Mutating a nanobody against a Vibrio DUF2541 family protein

The target is a DUF2541 family protein from Vibrio, possibly a single domain of it: MRWFTAFIALVAFNVSANTLTLSSHPDTLAQNIRSSWQECDEQTWCEDKLAYYRGSYVAEATISQSSLEIELLSEFSTHQLSQLQLNLRSDGFSLQSVEVMGERFDISQQSSQHSVSEINASLVQFINRYPQTVARQLAWQSELWDAELISDGEIISLRFMSRD

The starting nanobody, numbered sequentially along its chain, is: QVQLQESGGGLVQAGGSLRLSCAASGNGKRNYTRGWYRQAPGKEREFVASIYKYMFTRYADSVKGRFTISRDNAKNTVYLQMNSLKPEDTAVYYCAVKNFNSGRTLTQWEYWGQGTQVTVSS

The two are predicted to dock like this:
Amino acid sequence: MRWFTAFIALVAFNVSANTLTLSSHPDTLAQNIRSSWQECDEQTWCEDKLAYYRGSYVAEATISQSSLEIELLSEFSTHQLSQLQLNLRSDGFSLQSVEVMGERFDISQQSSQHSVSEINASLVQFINRYPQTVARQLAWQSELWDAELISDGEIISLRFMSRD
Amino acid sequence: QVQLQESGGGLVQAGGSLRLSCAASGNGKRNYTRGWYRQAPGKEREFVASIYKYMFTRYADSVKGRFTISRDNAKNTVYLQMNSLKPEDTAVYYCAVKNFNSGRTLTQWEYWGQGTQVTVSS
């Protein structure tokens, strides 16, 4: 007489966190988004939890025939704002300009008149005129992307826009 | 120009619920941040909740878990579901809009509704 042991298998539904990797061509990334993110409106895909480097974000993407826009969203913190800038540099972005309180520091204008060391010193002085909680916009550029990093002291938005 | 119309306010018993609506018209844009503020008599206007685009929501600590902000983009309307209401929730509730992604570094609520009264009796 054999004993039948019933095993109750717990089926764990793993919610896979998608990861944003910008090294792929925007067209390939758009295809991956269409297949793995949830469509939340016409031409718009949403992800509750998207990994970018070590951070996790609410993400929204808009995909048209010729362009891809991806926006990462988080609560404001000075740590998060600093980490995103380091991550952008790691992805090959260079800072183009900073705007704070209606004043703009334009890196490309500075490079025709000043050394890299002088520009960096002036940039640090410009950024430090105001507390980090003051609203600011940083414009970034890489080979394949433009990016806007915006904070208003409550929310951080990092928006990637594919280049033609 | 964005024009905002609140509705759904009224008198309700403590522990009850109300749903506020804020319809936007004119040149309303889906990408604006939509928010709710409230002002009780003799107090400063305070933040209640906001929604940015489709999914990114924020709440004041005093309403977290009781209030839910939501958005119907087809109707260009934002809702505030208020549950487990308390007498201290009594206030005029204002909806508001700001353009977070305008490329401006000054963030300000650009347009405000005229407000709707919520009164919670004990």

All structures and effects described here are computed predictions, plausible but not verified by measurement.

Trial 1. What does Y52R, in the binder's CDR2 loop, do to the starting design?

Prediction: It is predicted to impair binding severely. Y52 hydrogen-bonds to target E71 and rests against E71 and L73, whereas the arginine cannot be placed with confidence. A positive charge might seem to suit the glutamate, but without a reliable structure the cause stays open. The starting design remains the current lead.

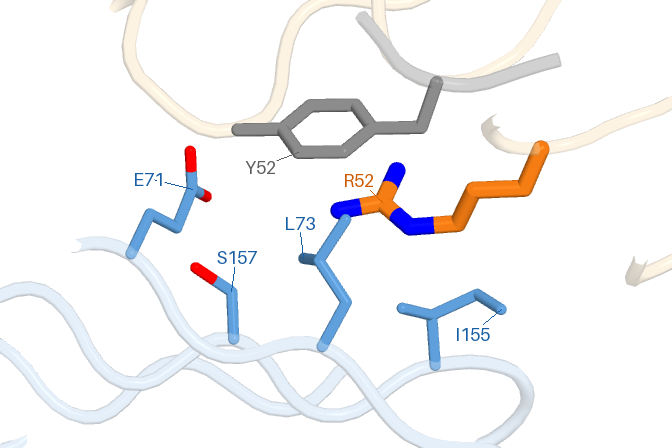
Y52R near target E71, L73, I155 and S157, with the old side chain gray, the new one orange and target residues blue. Here and below, any dashes link polar atoms that lie close in one sampled model; the text goes by what most predictions agree on, which may be fewer bonds.

Trial 2. How does the CDR2 mutation M55R fare?

Prediction: M55R is predicted to improve binding. Methionine lies against target C46 and D48 and makes a backbone hydrogen bond to E60. Arginine gives up that bond but still touches C46, while forming a salt bridge with D48 and a hydrogen bond to Q38. Giving these polar residues a partner probably explains the gain. This design becomes the current lead.

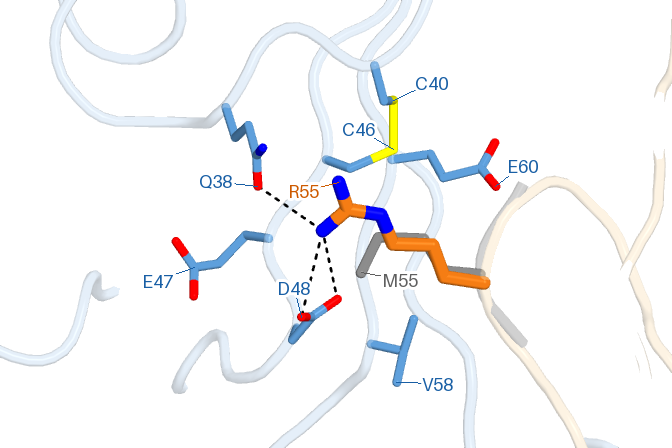
M55R with target Q38, C46, D48 and E60.

Trial 3. What if the same position takes a tyrosine, R55Y?

Prediction: This is predicted to impair binding greatly. The ring meets target V58 instead of Q38, C46 and D48. Binder K53 gains a salt bridge to target E60, but binder Y54 loses its backbone bond to E60 and its packing on D41 and T44. An uncharged ring seems both to forfeit arginine's partners and to unsettle its neighbor. R55 stays.

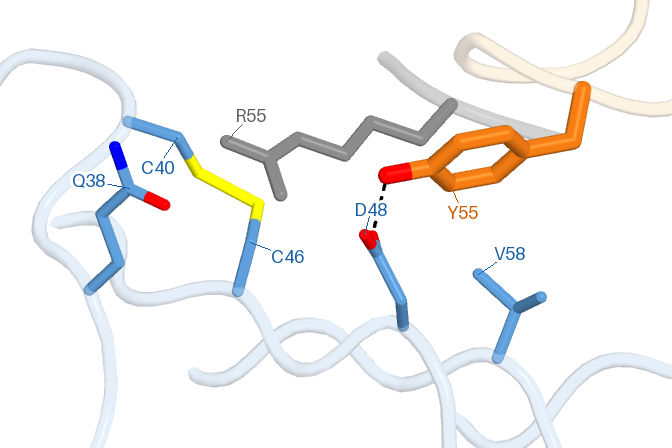
R55Y with target Q38, C46, D48 and V58.

Trial 4. What comes of exchanging one positive CDR2 residue for another, K53R?

Prediction: Binding is predicted to stay about the same. Both side chains form a salt bridge with target E71 and lie against E60 and L73. Arginine adds packing on E71 but sits near the like charge of target R159, which may offset any benefit. K53 is kept.

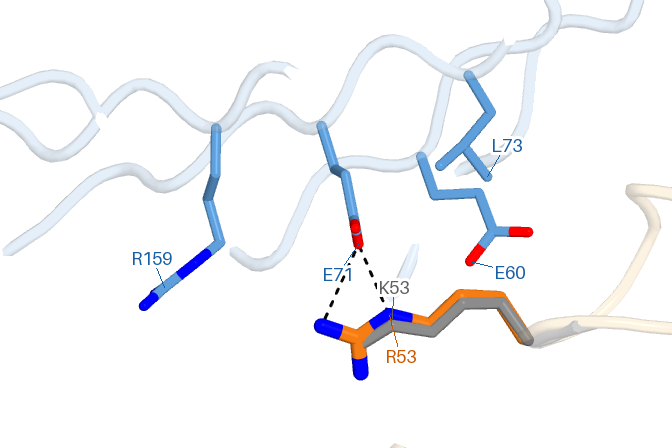
K53R with target E60, E71, L73 and R159.

Trial 5. How does the current lead respond to F56V in CDR2?

Prediction: The mutation is predicted to impair binding sharply. Phenylalanine spreads across target V58, L73, S74, E75 and I155, while valine reaches only L73. Nearby contacts rearrange, and binder Y54 lets go of target D41. Valine is hydrophobic too, but probably too short to cover this partly nonpolar patch of strands. F56 stays.

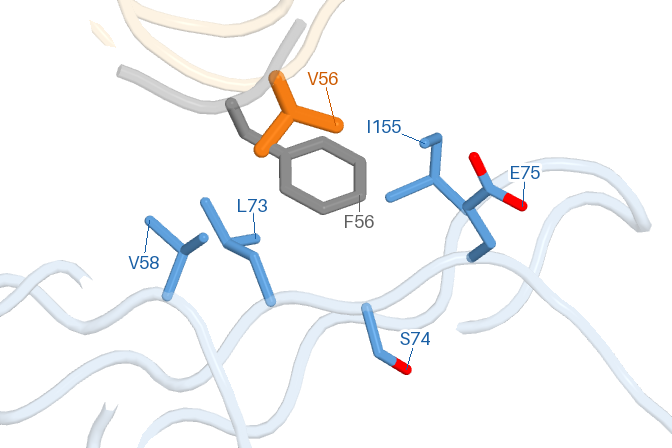
F56V with target V58, L73, S74, E75 and I155.

Trial 6. In the binder's CDR3 loop, what is the effect of F100W?

Prediction: Little change in binding is predicted. Tryptophan lies against the same target residues as phenylalanine: I150, D152, I155 and S157. The site apparently has room for a larger ring but offers it no new partner, so the current lead keeps F100.

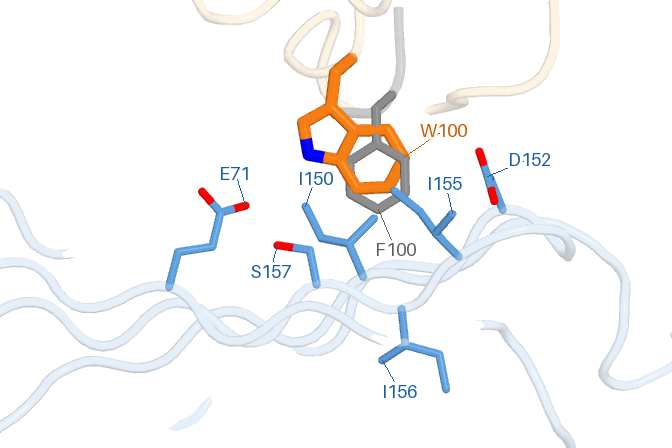
F100W with target I150, D152, I155 and S157.

Trial 7. What about R104K, also in CDR3?

Prediction: It is predicted to leave binding essentially unchanged. Arginine and lysine both only graze target E99. With the charge preserved and the contact so light, the shape of the side chain probably matters little. R104 is retained.

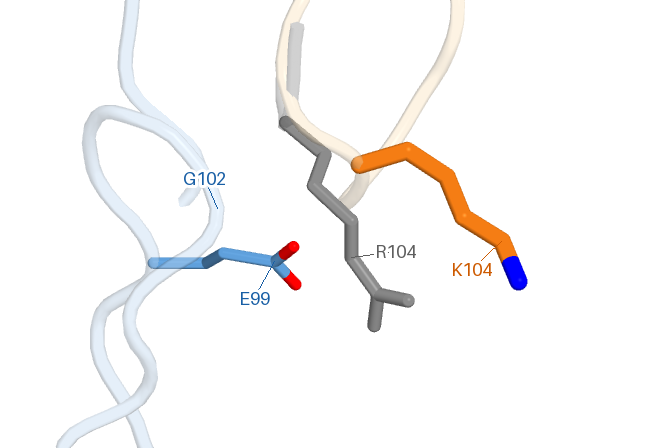
R104K with target E99 and G102.

Trial 8. Back in CDR2, what does K53N do?

Prediction: Predicted binding holds about level. Asparagine replaces the salt bridge to target E71 with hydrogen bonds to E60 and E71. Elsewhere, binder R30 gains bonds to target T62 and E69 but nears the like-charged R159, and binder Y52 leaves target I155. These exchanges may balance out, suggesting that position 53 can do without a charge. The current lead is unchanged.

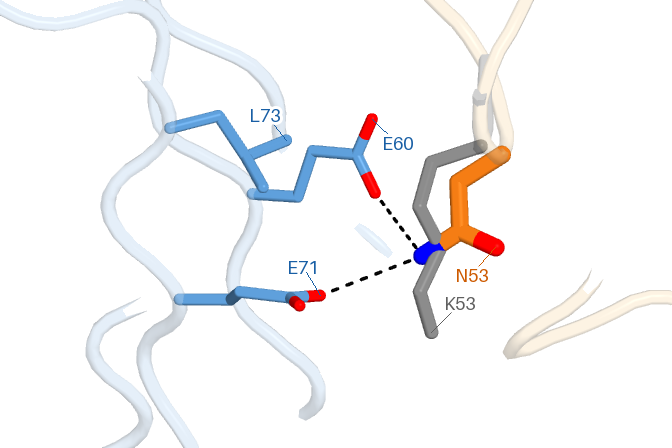
K53N with target E60, E71 and L73.

Trial 9. And what does K53Y do at that position?

Prediction: K53Y is predicted to impair binding strongly. Tyrosine rests on target V58, E60 and L73 but does not engage E71, and binder K98 loses a salt bridge to target E154. Lysine, arginine and asparagine all give E71 a polar partner, so its absence here is a plausible cause. K53 stays.

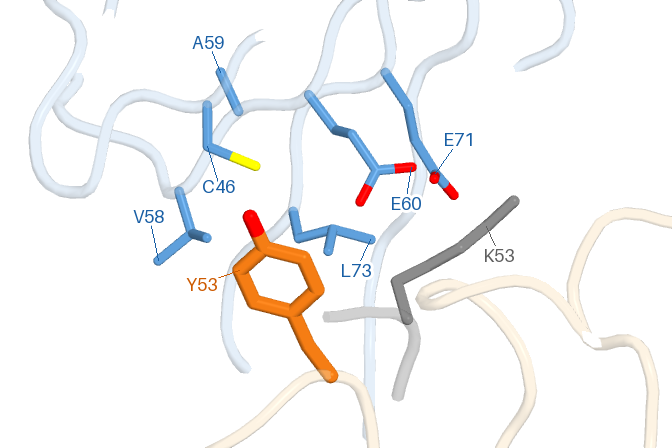
K53Y with target V58, E60, E71 and L73.

Trial 10. How does Y54Q, one step along CDR2, compare with the current lead?

Prediction: The two are predicted to bind about equally. Tyrosine hydrogen-bonds to target D41 and touches D41, T44 and E60. Glutamine lacks that bond but settles against C40, D41, C46 and E60, and the backbone hydrogen bond to E60 survives. The ring therefore seems dispensable, though the mutation is not carried forward.

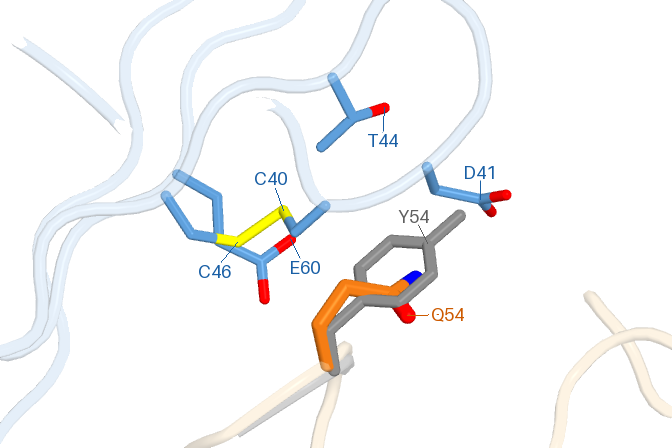
Y54Q with target C40, D41, T44, C46 and E60.

Trial 11. What happens with Y54R instead?

Prediction: Arginine here is predicted to improve binding. It preserves tyrosine's packing on target D41, T44 and E60 and the backbone bond to E60, and it forms salt bridges with both D41 and E60. Since neutral glutamine brings no gain, matching the charge of this acidic pair is the likely reason. The current lead now carries Y54R along with M55R.

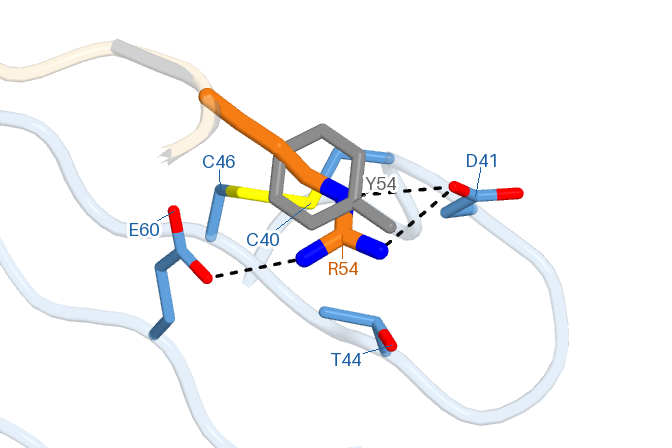
Y54R with target C40, D41, T44, C46 and E60.

Trial 12. What follows from G103D in CDR3?

Prediction: G103D is predicted to impair binding. The glycine backbone hydrogen-bonds to the backbone of target loop residues M101 and G102, while aspartate makes no lasting contact. Such a close approach may depend on glycine's small size and flexibility. G103 is kept.

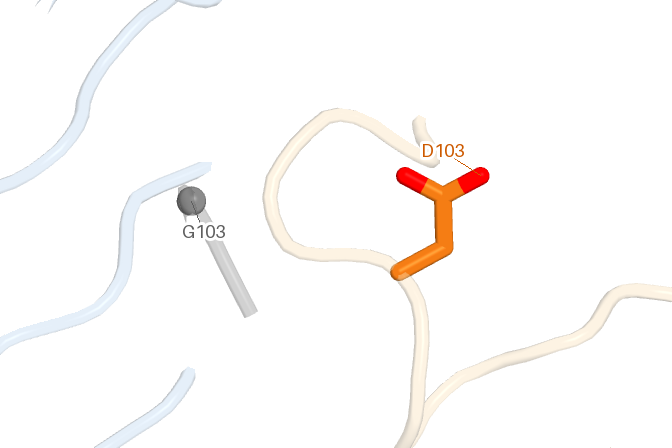
G103D, with the old binder laid onto the new pose and no target residue near enough to draw.

Trial 13. Where does R55H, in CDR2, leave the design?

Prediction: Histidine is predicted to impair binding by a wide margin. Like tyrosine at this position, it touches target V58 and abandons Q38, C46 and D48. Binder R54 also loses its backbone bond to target E60, and new salt bridges from binder R30 and K53 apparently do not compensate. Both rings seem a poorer fit than the long, flexible methionine or arginine. R55 remains.

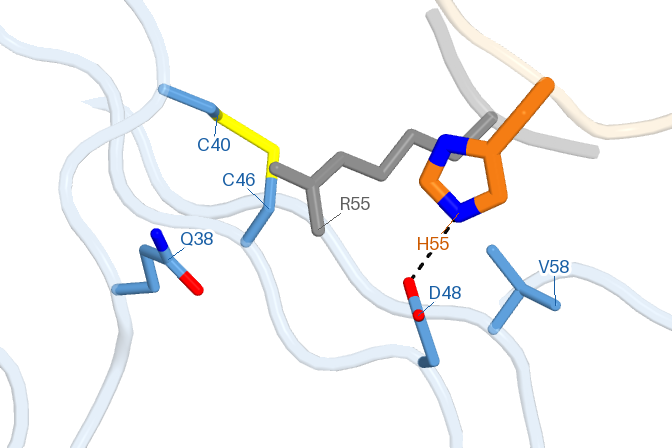
R55H with target Q38, C46, D48 and V58.

Trial 14. What is the effect of adding a hydroxyl group in CDR2 through F56Y?

Prediction: It is predicted to impair binding heavily. Tyrosine still covers target V58, L73, S74 and I155 and gains a hydrogen bond to the E75 backbone, although both it and binder R58 stop packing against E75. These modest shifts do not explain so large an effect; the cost of partly burying a hydroxyl is one possibility. F56 stays.

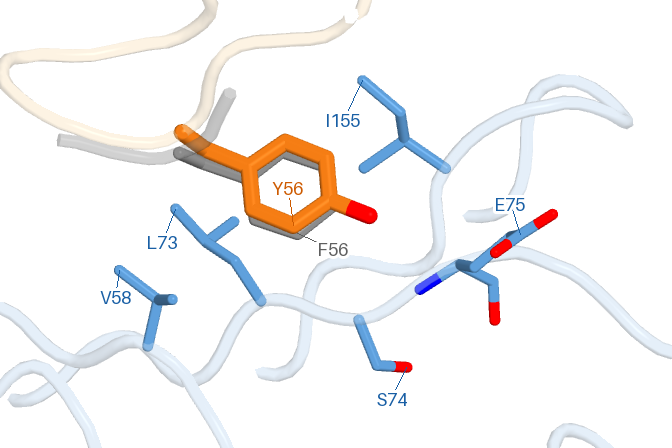
F56Y with target V58, L73, S74, E75 and I155.

Trial 15. How does the CDR2 mutation R58D turn out?

Prediction: The charge reversal is predicted to impair binding severely. Arginine lies along target E75 and forms a salt bridge with E154. Aspartate loses both contacts and puts a negative charge near E75, probably turning attraction into repulsion. The current lead keeps R58.

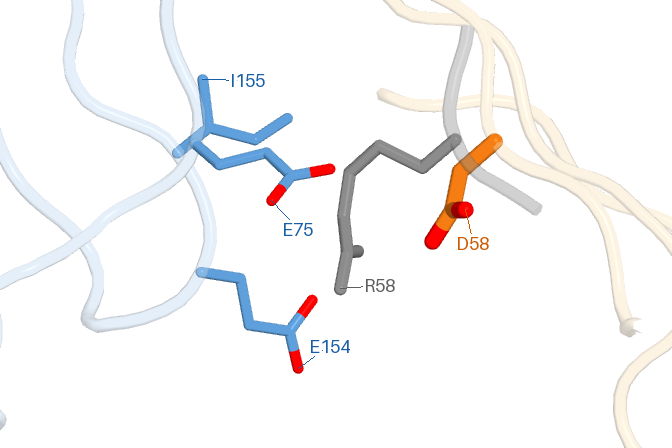
R58D with target E75, E154 and I155.

Trial 16. What does F56V do now that the binder carries R54?

Prediction: Once again, it is predicted to impair binding greatly. Valine touches target L73 and I155 but misses V58, S74 and E75. Binder R54 also loses its packing on target D41 and T44 and its backbone bond to E60. Position 54 suffers in both valine trials, which suggests that F56 helps seat the loop. The mutation is dropped.

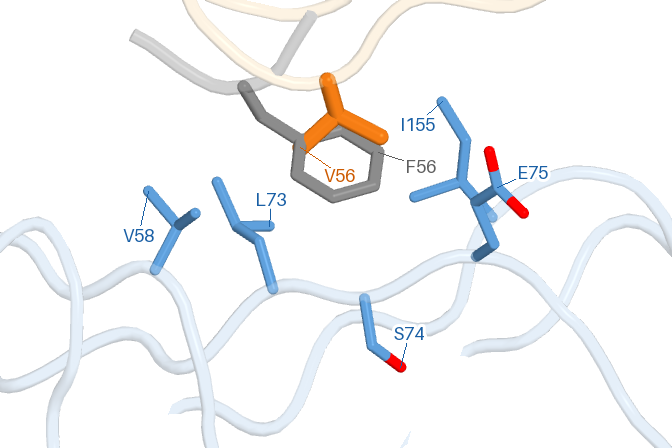
F56V with target V58, L73, S74, E75 and I155.

Trial 17. What does F100A do in CDR3?

Prediction: Alanine is predicted to impair binding. It makes no consistent contact where phenylalanine meets target I150, D152, I155 and S157. Since tryptophan is tolerated, the position seems to need enough bulk to reach this surface. F100 is retained.

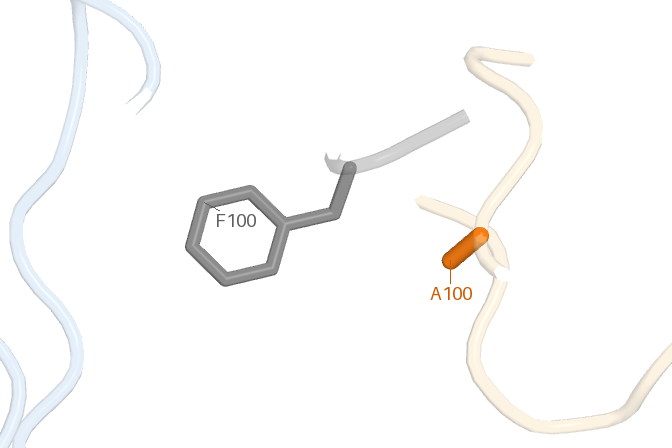
F100A, with the old binder laid onto the new pose and no target residue near enough to draw.

The best design overall combines Y54R and M55R, which together are predicted to improve binding greatly over the start, with a confidently modelled interface. Its sequence is: QVQLQESGGGLVQAGGSLRLSCAASGNGKRNYTRGWYRQAPGKEREFVASIYKRRFTRYADSVKGRFTISRDNAKNTVYLQMNSLKPEDTAVYYCAVKNFNSGRTLTQWEYWGQGTQVTVSS

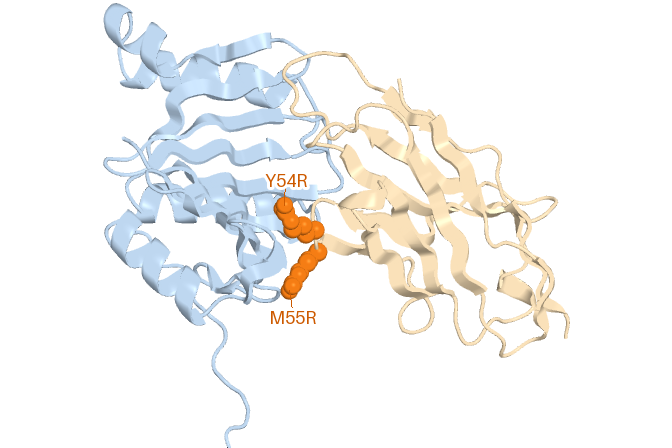
The final complex, with the target pale blue, the binder pale orange and the Y54R and M55R side chains as orange spheres.

The predictions favor a binder whose CDR2 sets positive side chains against the target's acidic residues. Binder R54 pairs with target D41 and E60, R55 with D48 and the polar Q38, and R58 with E154. Binder position 53 appears to need a polar partner for target E71, with lysine, arginine and asparagine serving about equally.

They also favor aromatic rings over the target's nonpolar strand residues: binder Y52 on L73 and I155, phenylalanine at 56 across V58, L73 and I155, and phenylalanine or tryptophan at 100 on I150 and I155. In CDR3, glycine at 103 suits backbone pairing with the target loop, while 104 accepts arginine or lysine. The binder substitutions they count against are arginine at 52, tyrosine at 53, tyrosine or histidine at 55, valine or tyrosine at 56, alanine at 100, and aspartate at 58 or 103.